# Editing a minibinder against L-2-amino-thiazoline-4-carboxylic acid hydrolase

The surface covered by the binder was a patch of helices and adjoining loops on L-2-amino-thiazoline-4-carboxylic acid hydrolase from a Clostridiaceae bacterium. It mixed aromatic and small nonpolar side chains with charged ones, and included the chain's C-terminus.

Target sequence: MGNDFLKIWFEGFDRTIREMNPEARSAFFRPCAKACSDSYPAKIFVEAYADSTDRDDFLKKIPERMEGVAIEKNDDGSVAFEFPECYCELYRQGYVTAPELCECSRLSLIDNFEAAMGPGCVEVELIRSILGGADTCRLLVRFLRG

Starting 75-residue minibinder: MSKAERARRLAREELDRLVRAAGFDLDDPVVQQGYEDAEWRAELVADYKPGEEAIERSARNIALFELSEIARALN

The two are predicted to dock like this:
Amino acid sequence: MGNDFLKIWFEGFDRTIREMNPEARSAFFRPCAKACSDSYPAKIFVEAYADSTDRDDFLKKIPERMEGVAIEKNDDGSVAFEFPECYCELYRQGYVTAPELCECSRLSLIDNFEAAMGPGCVEVELIRSILGGADTCRLLVRFLRG
Amino acid sequence: MSKAERARRLAREELDRLVRAAGFDLDDPVVQQGYEDAEWRAELVADYKPGEEAIERSARNIALFELSEIARALN
């Protein structure tokens, strides 16, 4: 494929997000993450929550309703979200290779949980990602309210 | 009353019944947060599930979920 405008433009985007300090990167991605959450995943989380009688039931319903995610519950009550593929369209279409794009995914998962459980309900840590060179994407969710 | 107001009222009322039956301290900040979470969730469900039957069915599940969260936090 030769150069086209989108590939050239996203080369600049790719460099920019790599070079941002972490706080600026988070602020930059905040509205993008919210838009992704609002597009369809937030509805899944809200409806799963509304159909559930406790957190364990809620967590079982999410992978039943959301493509490609596996959830592993840890002994300390935290949970891992495991994705066998990177579902970010900017990566899939070949526009972005920077692992820093995954900050958007991290924030979006927070947004999904907050839609269902309320503001400040979780912390999310990116453990590994396909953009970062791993075989899967894995995010760790810690519940802050109980 | 609006759909959202009805949804909030039903969820709060059901949680109040459960909290009182379980003997939790109504003045505890965790319990108060549970009431706020139940109402917030009920309003969101009313937006996503517009049927009146869904709102009524959801009120009990929302209340049970929030009760379980209160119990987890105060155990």

The binder met this patch with its second and third helices and the loop between them. All structures and binding outcomes described here were computed rather than measured. Each variant was made from, and compared with, the incumbent, meaning the best design at that point.

## 1. Arginine in place of Phe65

With arginine in place of Phe65, the variant ranked far lower than the starting design. From helix 3, the phenylalanine had nestled among target Tyr49, Ser52, Thr53, Asp54, Arg55 and Phe58, with a backbone-to-backbone hydrogen bond to Thr53. The variant could not be placed reliably, suggesting that this partly aromatic pocket suited a ring better than a flexible, charged chain.

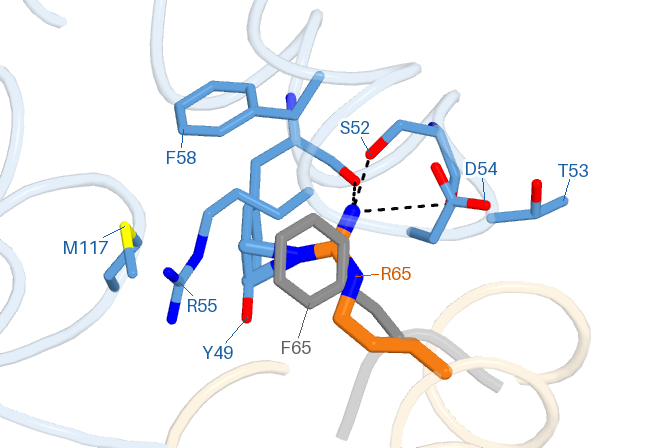
Arginine (orange) in place of Phe65 (gray), with target residues in blue, including Tyr49, Thr53, Arg55 and Phe58. Dashes in these pictures mark polar contacts in a single prediction; some don't hold up in repeat predictions, and the text doesn't count them.

## 2. Valine in place of Arg72

Valine in place of Arg72 scored below the incumbent. This helix 3 arginine had rested against target Arg55 and Gly146, despite sharing the charge of Arg55. Valine only grazed Gly146, so any relief from repulsion apparently failed to make up for its short reach.

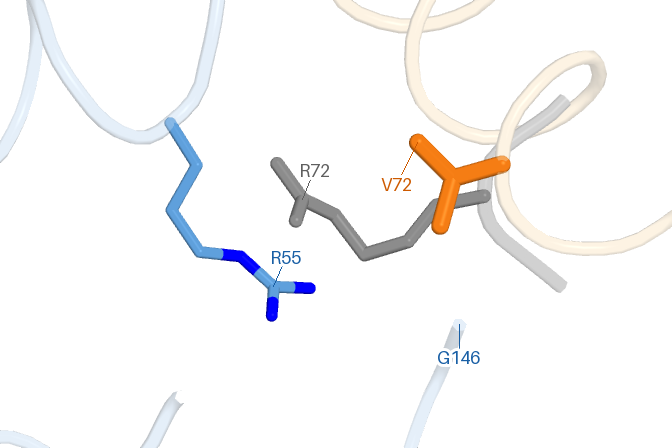
Valine in place of Arg72, with target Arg55 and Gly146.

## 3. Tryptophan in place of Arg41

Tryptophan in place of Arg41 was predicted to bind far more weakly. The arginine, in helix 2, had lain against target Tyr49 and Ala116 and hydrogen-bonded to the Ala116 backbone. No dependable pose emerged with tryptophan, whose rigid bulk probably could not reproduce a slender chain ending in hydrogen-bond donors.

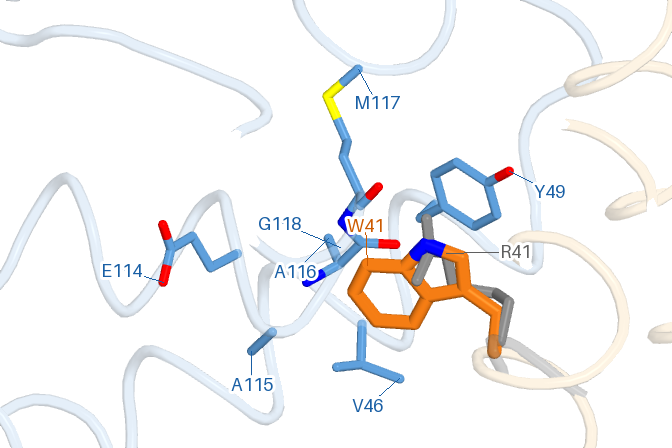
Tryptophan in place of Arg41, overlaid on the earlier design's pose, with target residues including Tyr49, Ala115 and Ala116.

## 4. Alanine in place of Ser68

The variant with alanine in place of Ser68 ranked lower. The helix 3 serine had only brushed target Thr53 and Asp54, yet without it the binder's placement became uncertain. Such faint contacts did not explain the loss.

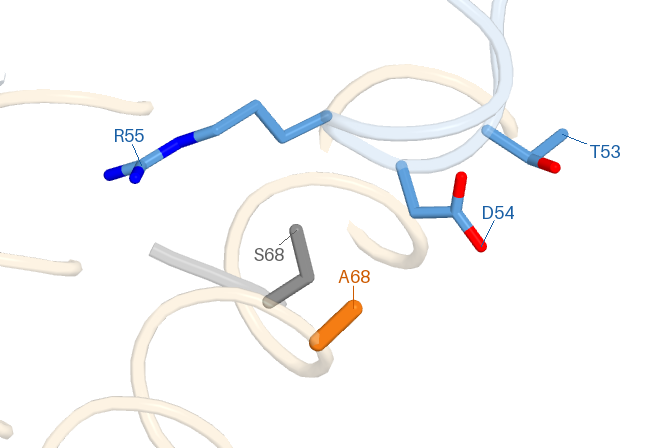
Alanine in place of Ser68, with target Thr53, Asp54 and Arg55.

## 5. Phenylalanine in place of Tyr48

Phenylalanine in place of Tyr48 scored about level with the incumbent and was not kept. At this helix 2 position, either ring lay against target Lys43 and Val46, implying that the hydroxyl mattered little. Binder Trp40 gained contact with target Pro119, and binder Phe65 with target Met117, without evident benefit.

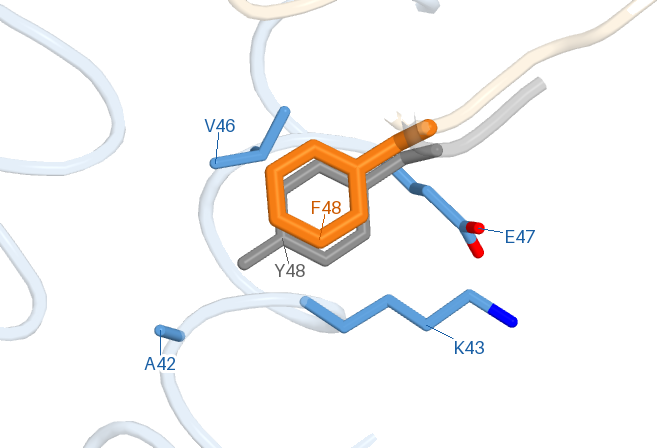
Phenylalanine in place of Tyr48, with target Ala42, Lys43, Val46 and Glu47.

## 6. Glutamine in place of Asp37

Glutamine in place of Asp37 left the ranking essentially unchanged, and the incumbent stayed. The helix 2 aspartate had formed a salt bridge with target Arg145. Glutamine instead leaned on Arg145 and hydrogen-bonded to target Tyr49 and the Met117 backbone. Binder Trp40 shifted from target Ala115 to Met117 and Pro119, while binder Arg72 lost its packing against target Arg55 and Gly146. Gains and losses may have cancelled.

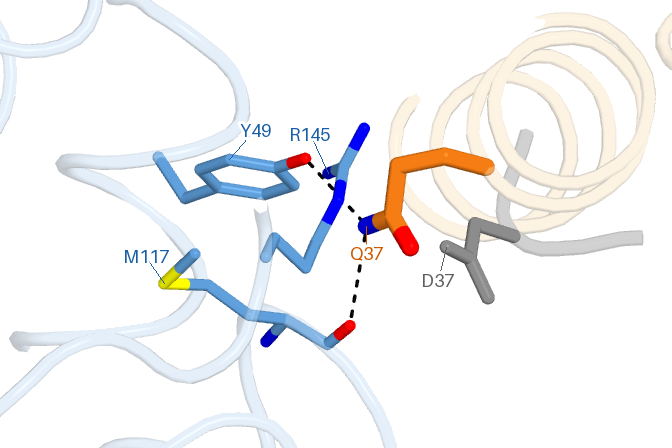
Glutamine in place of Asp37, with target Tyr49, Met117 and Arg145.

## 7. Aspartate in place of Ser58

By the model, aspartate in place of Ser58 made the design less likely to bind. The serine, in helix 3, had lightly touched target Ala50, and the variant had no trustworthy pose. A new negative charge near target Asp51 was one possible cause.

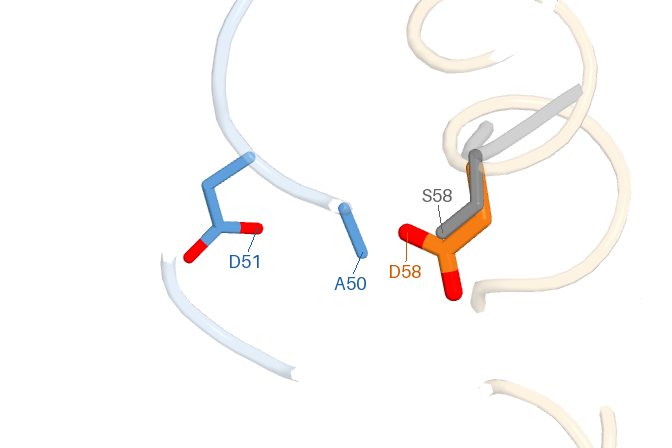
Aspartate in place of Ser58, with target Ala50 and Asp51.

## 8. Alanine in place of Phe65

Alanine in place of Phe65 scored far below the incumbent. Where the ring had filled the pocket by target Tyr49 and Phe58, only a methyl group remained, and the binder could not be positioned with confidence. Since both a small side chain and a long charged one fared badly, losing the ring's packing was the likely common cause.

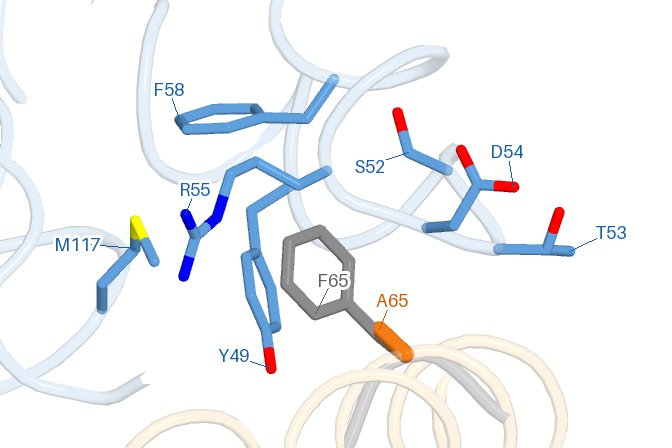
Alanine in place of Phe65, overlaid on the earlier design's pose, with target residues including Tyr49, Thr53 and Phe58.

## 9. Glutamate in place of Gln33

Predicted binding was about the same with glutamate in place of Gln33, and the edit was set aside. A glancing contact from helix 2 to target Arg145 became a salt bridge. Such a pair may barely repay the cost of shedding water, and binder Asp37 already paired with that arginine.

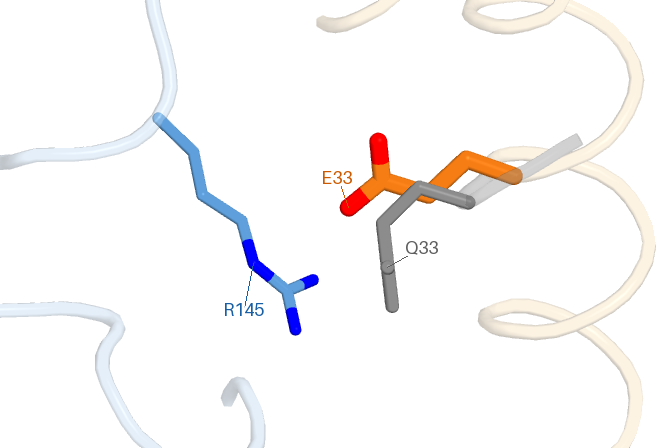
Glutamate in place of Gln33, with target Arg145.

## 10. Arginine in place of Tyr48

Arginine in place of Tyr48 ranked lower. It left target Lys43 and Val46 to lie against Glu47 in a salt bridge. Binder Arg41 gained a hydrogen bond to target Tyr49 but lost packing against Ala116, and binder Asn61 gained contact with target Thr53. The new interactions seemed a poor exchange for the ring's nonpolar coverage.

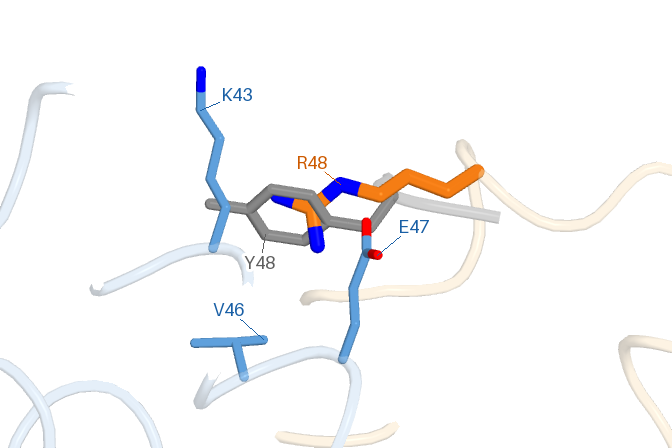
Arginine in place of Tyr48, with the old binder overlaid on the new pose beside target Lys43, Val46 and Glu47.

## 11. Arginine in place of Lys49

Arginine in place of Lys49 ranked higher and became the incumbent. From the binder's loop, lysine had touched target Glu47 and formed a salt bridge with Asp51. Arginine kept the bridge, though it approached the like charge of target Arg65, and binder Trp40 lost contact with target Ala115. Its broad guanidinium group may have paired better with the carboxylate.

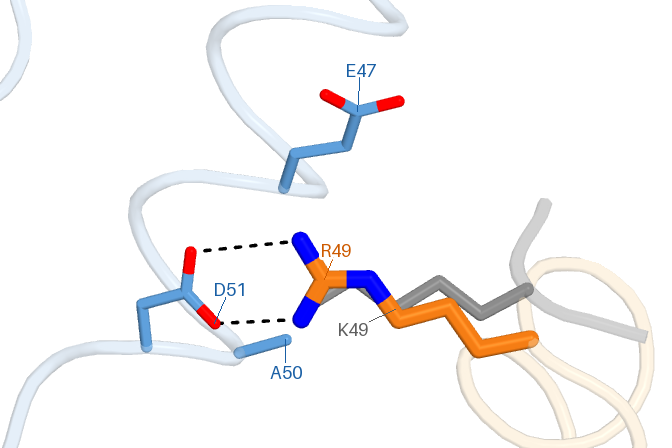
Arginine in place of Lys49, with target Glu47, Ala50 and Asp51.

## 12. Valine in place of Leu44

With valine in place of Leu44, the design was predicted to bind far more tightly, and the edit was carried forward alongside Arg49. Both side chains sat against target Val46 from helix 2, so the contacts did not explain the gain. Possibly the shorter one let the helix settle more snugly.

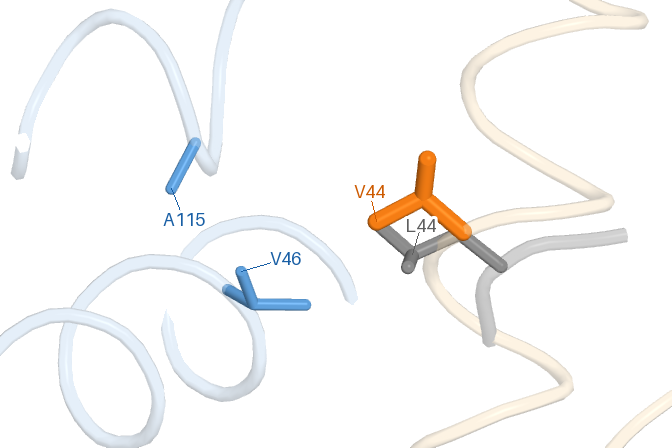
Valine in place of Leu44, with target Val46 and Ala115.

## 13. Glutamine in place of Tyr48

Glutamine in place of Tyr48 scored below the new incumbent. It retained contact with target Val46 but not Lys43, and binder Arg49 lost the packing against target Glu47 that it had in the incumbent. Taken with the phenylalanine and arginine variants, this pointed to a preference for an aromatic face broad enough to span Lys43 and Val46.

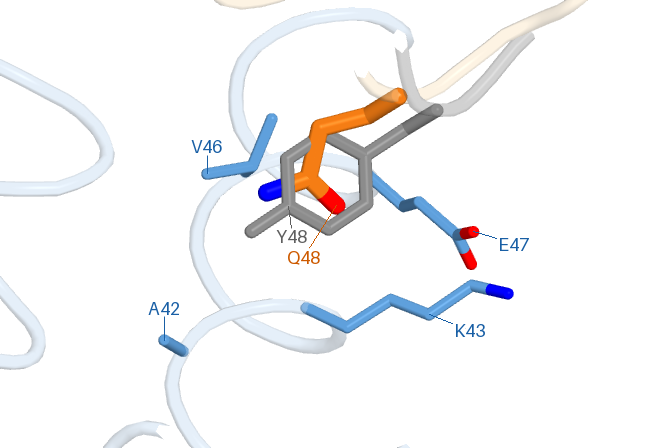
Glutamine in place of Tyr48, with target Ala42, Lys43, Val46 and Glu47.

## 14. Leucine in place of Arg72

Leucine in place of Arg72 roughly tied with the incumbent and was not adopted. It only skimmed target Arg55, giving up arginine's packing but also its charge repulsion. Leucine is longer than valine and more comfortable in a helix, which might explain why it was tolerated where valine was not.

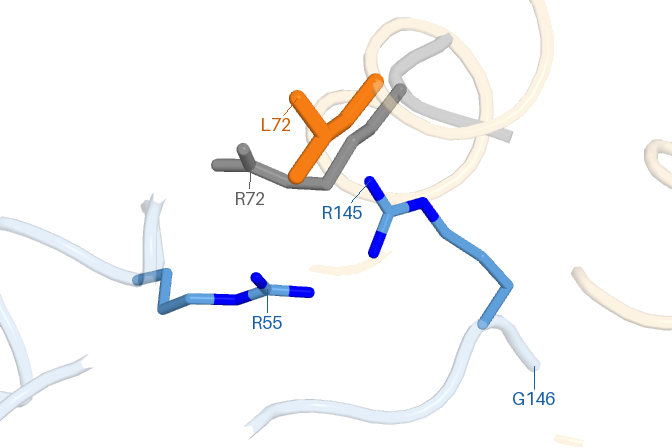
Leucine in place of Arg72, with target Arg55, Arg145 and Gly146.

## 15. Lysine in place of Arg49

Lysine in place of Arg49, restoring the original residue with Val44 now present, ranked far lower. Both residues touched target Glu47 and bridged to Asp51, and lysine even avoided the like charge of target Arg65. The contacts left the drop unexplained, but its direction agreed with variant 11.

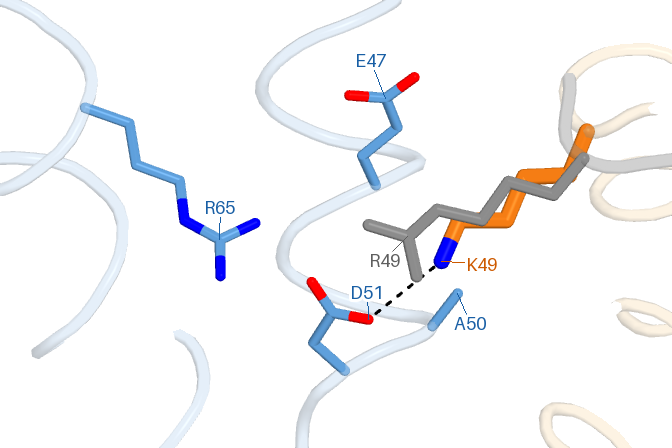
Lysine in place of Arg49, with target Glu47, Ala50, Asp51 and Arg65.

## 16. Tyrosine in place of Arg72

The model rated the variant with tyrosine in place of Arg72 less likely to bind. Packing against target Arg55 and Gly146 disappeared, and the ring found no lasting partner. Size alone apparently could not substitute for arginine.

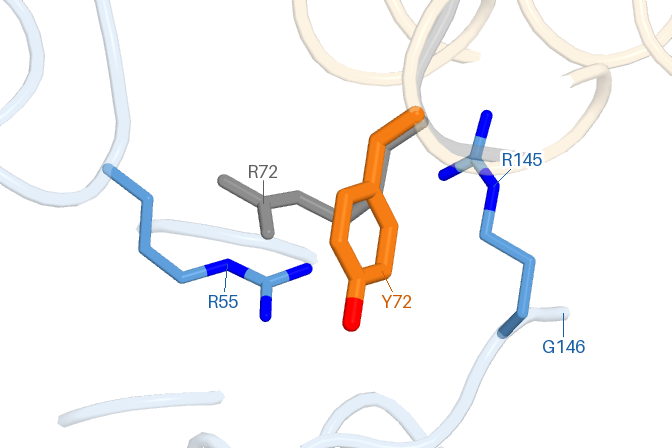
Tyrosine in place of Arg72, with target Arg55, Arg145 and Gly146.

## The final design

The best design carried valine in place of Leu44 and arginine in place of Lys49. It ranked far higher than the start, and its interface was predicted with confidence.

Final sequence: MSKAERARRLAREELDRLVRAAGFDLDDPVVQQGYEDAEWRAEVVADYRPGEEAIERSARNIALFELSEIARALN

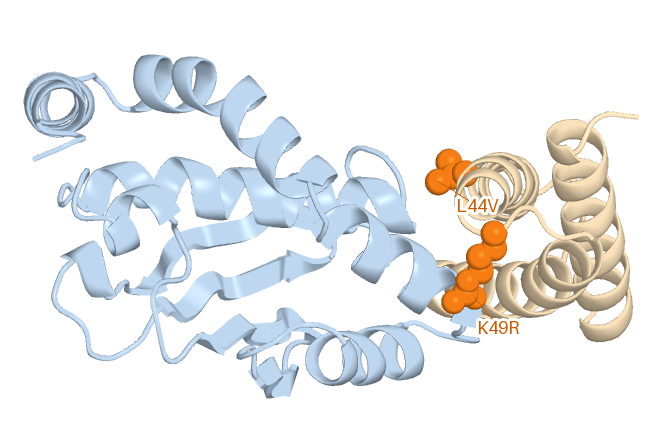
The final complex, with the target pale blue, the binder pale orange, and the changed side chains, Val44 and Arg49, as orange spheres.

## What this target wanted from a binder

The predictions favored phenylalanine at binder position 65, in the pocket by target Tyr49 and Phe58, and arginine at 41, hydrogen-bonding to the target backbone around Ala116. Against target Val46, they preferred compact valine to leucine at binder position 44, and an aromatic ring, tyrosine or phenylalanine, at 48. At binder position 49, facing target Asp51, arginine outranked lysine in both comparisons.

On the binder, glutamate at 33, glutamine at 37 and leucine at 72 were tolerated without gain, and a new salt bridge was no guarantee of a higher rank. The predictions argued most strongly against alanine or arginine at 65, tryptophan at 41 and a return to lysine at 49. They also disfavored arginine or glutamine at 48, valine or tyrosine at 72, aspartate at 58 and alanine at 68, even though the serines at those last two positions made little contact with the target.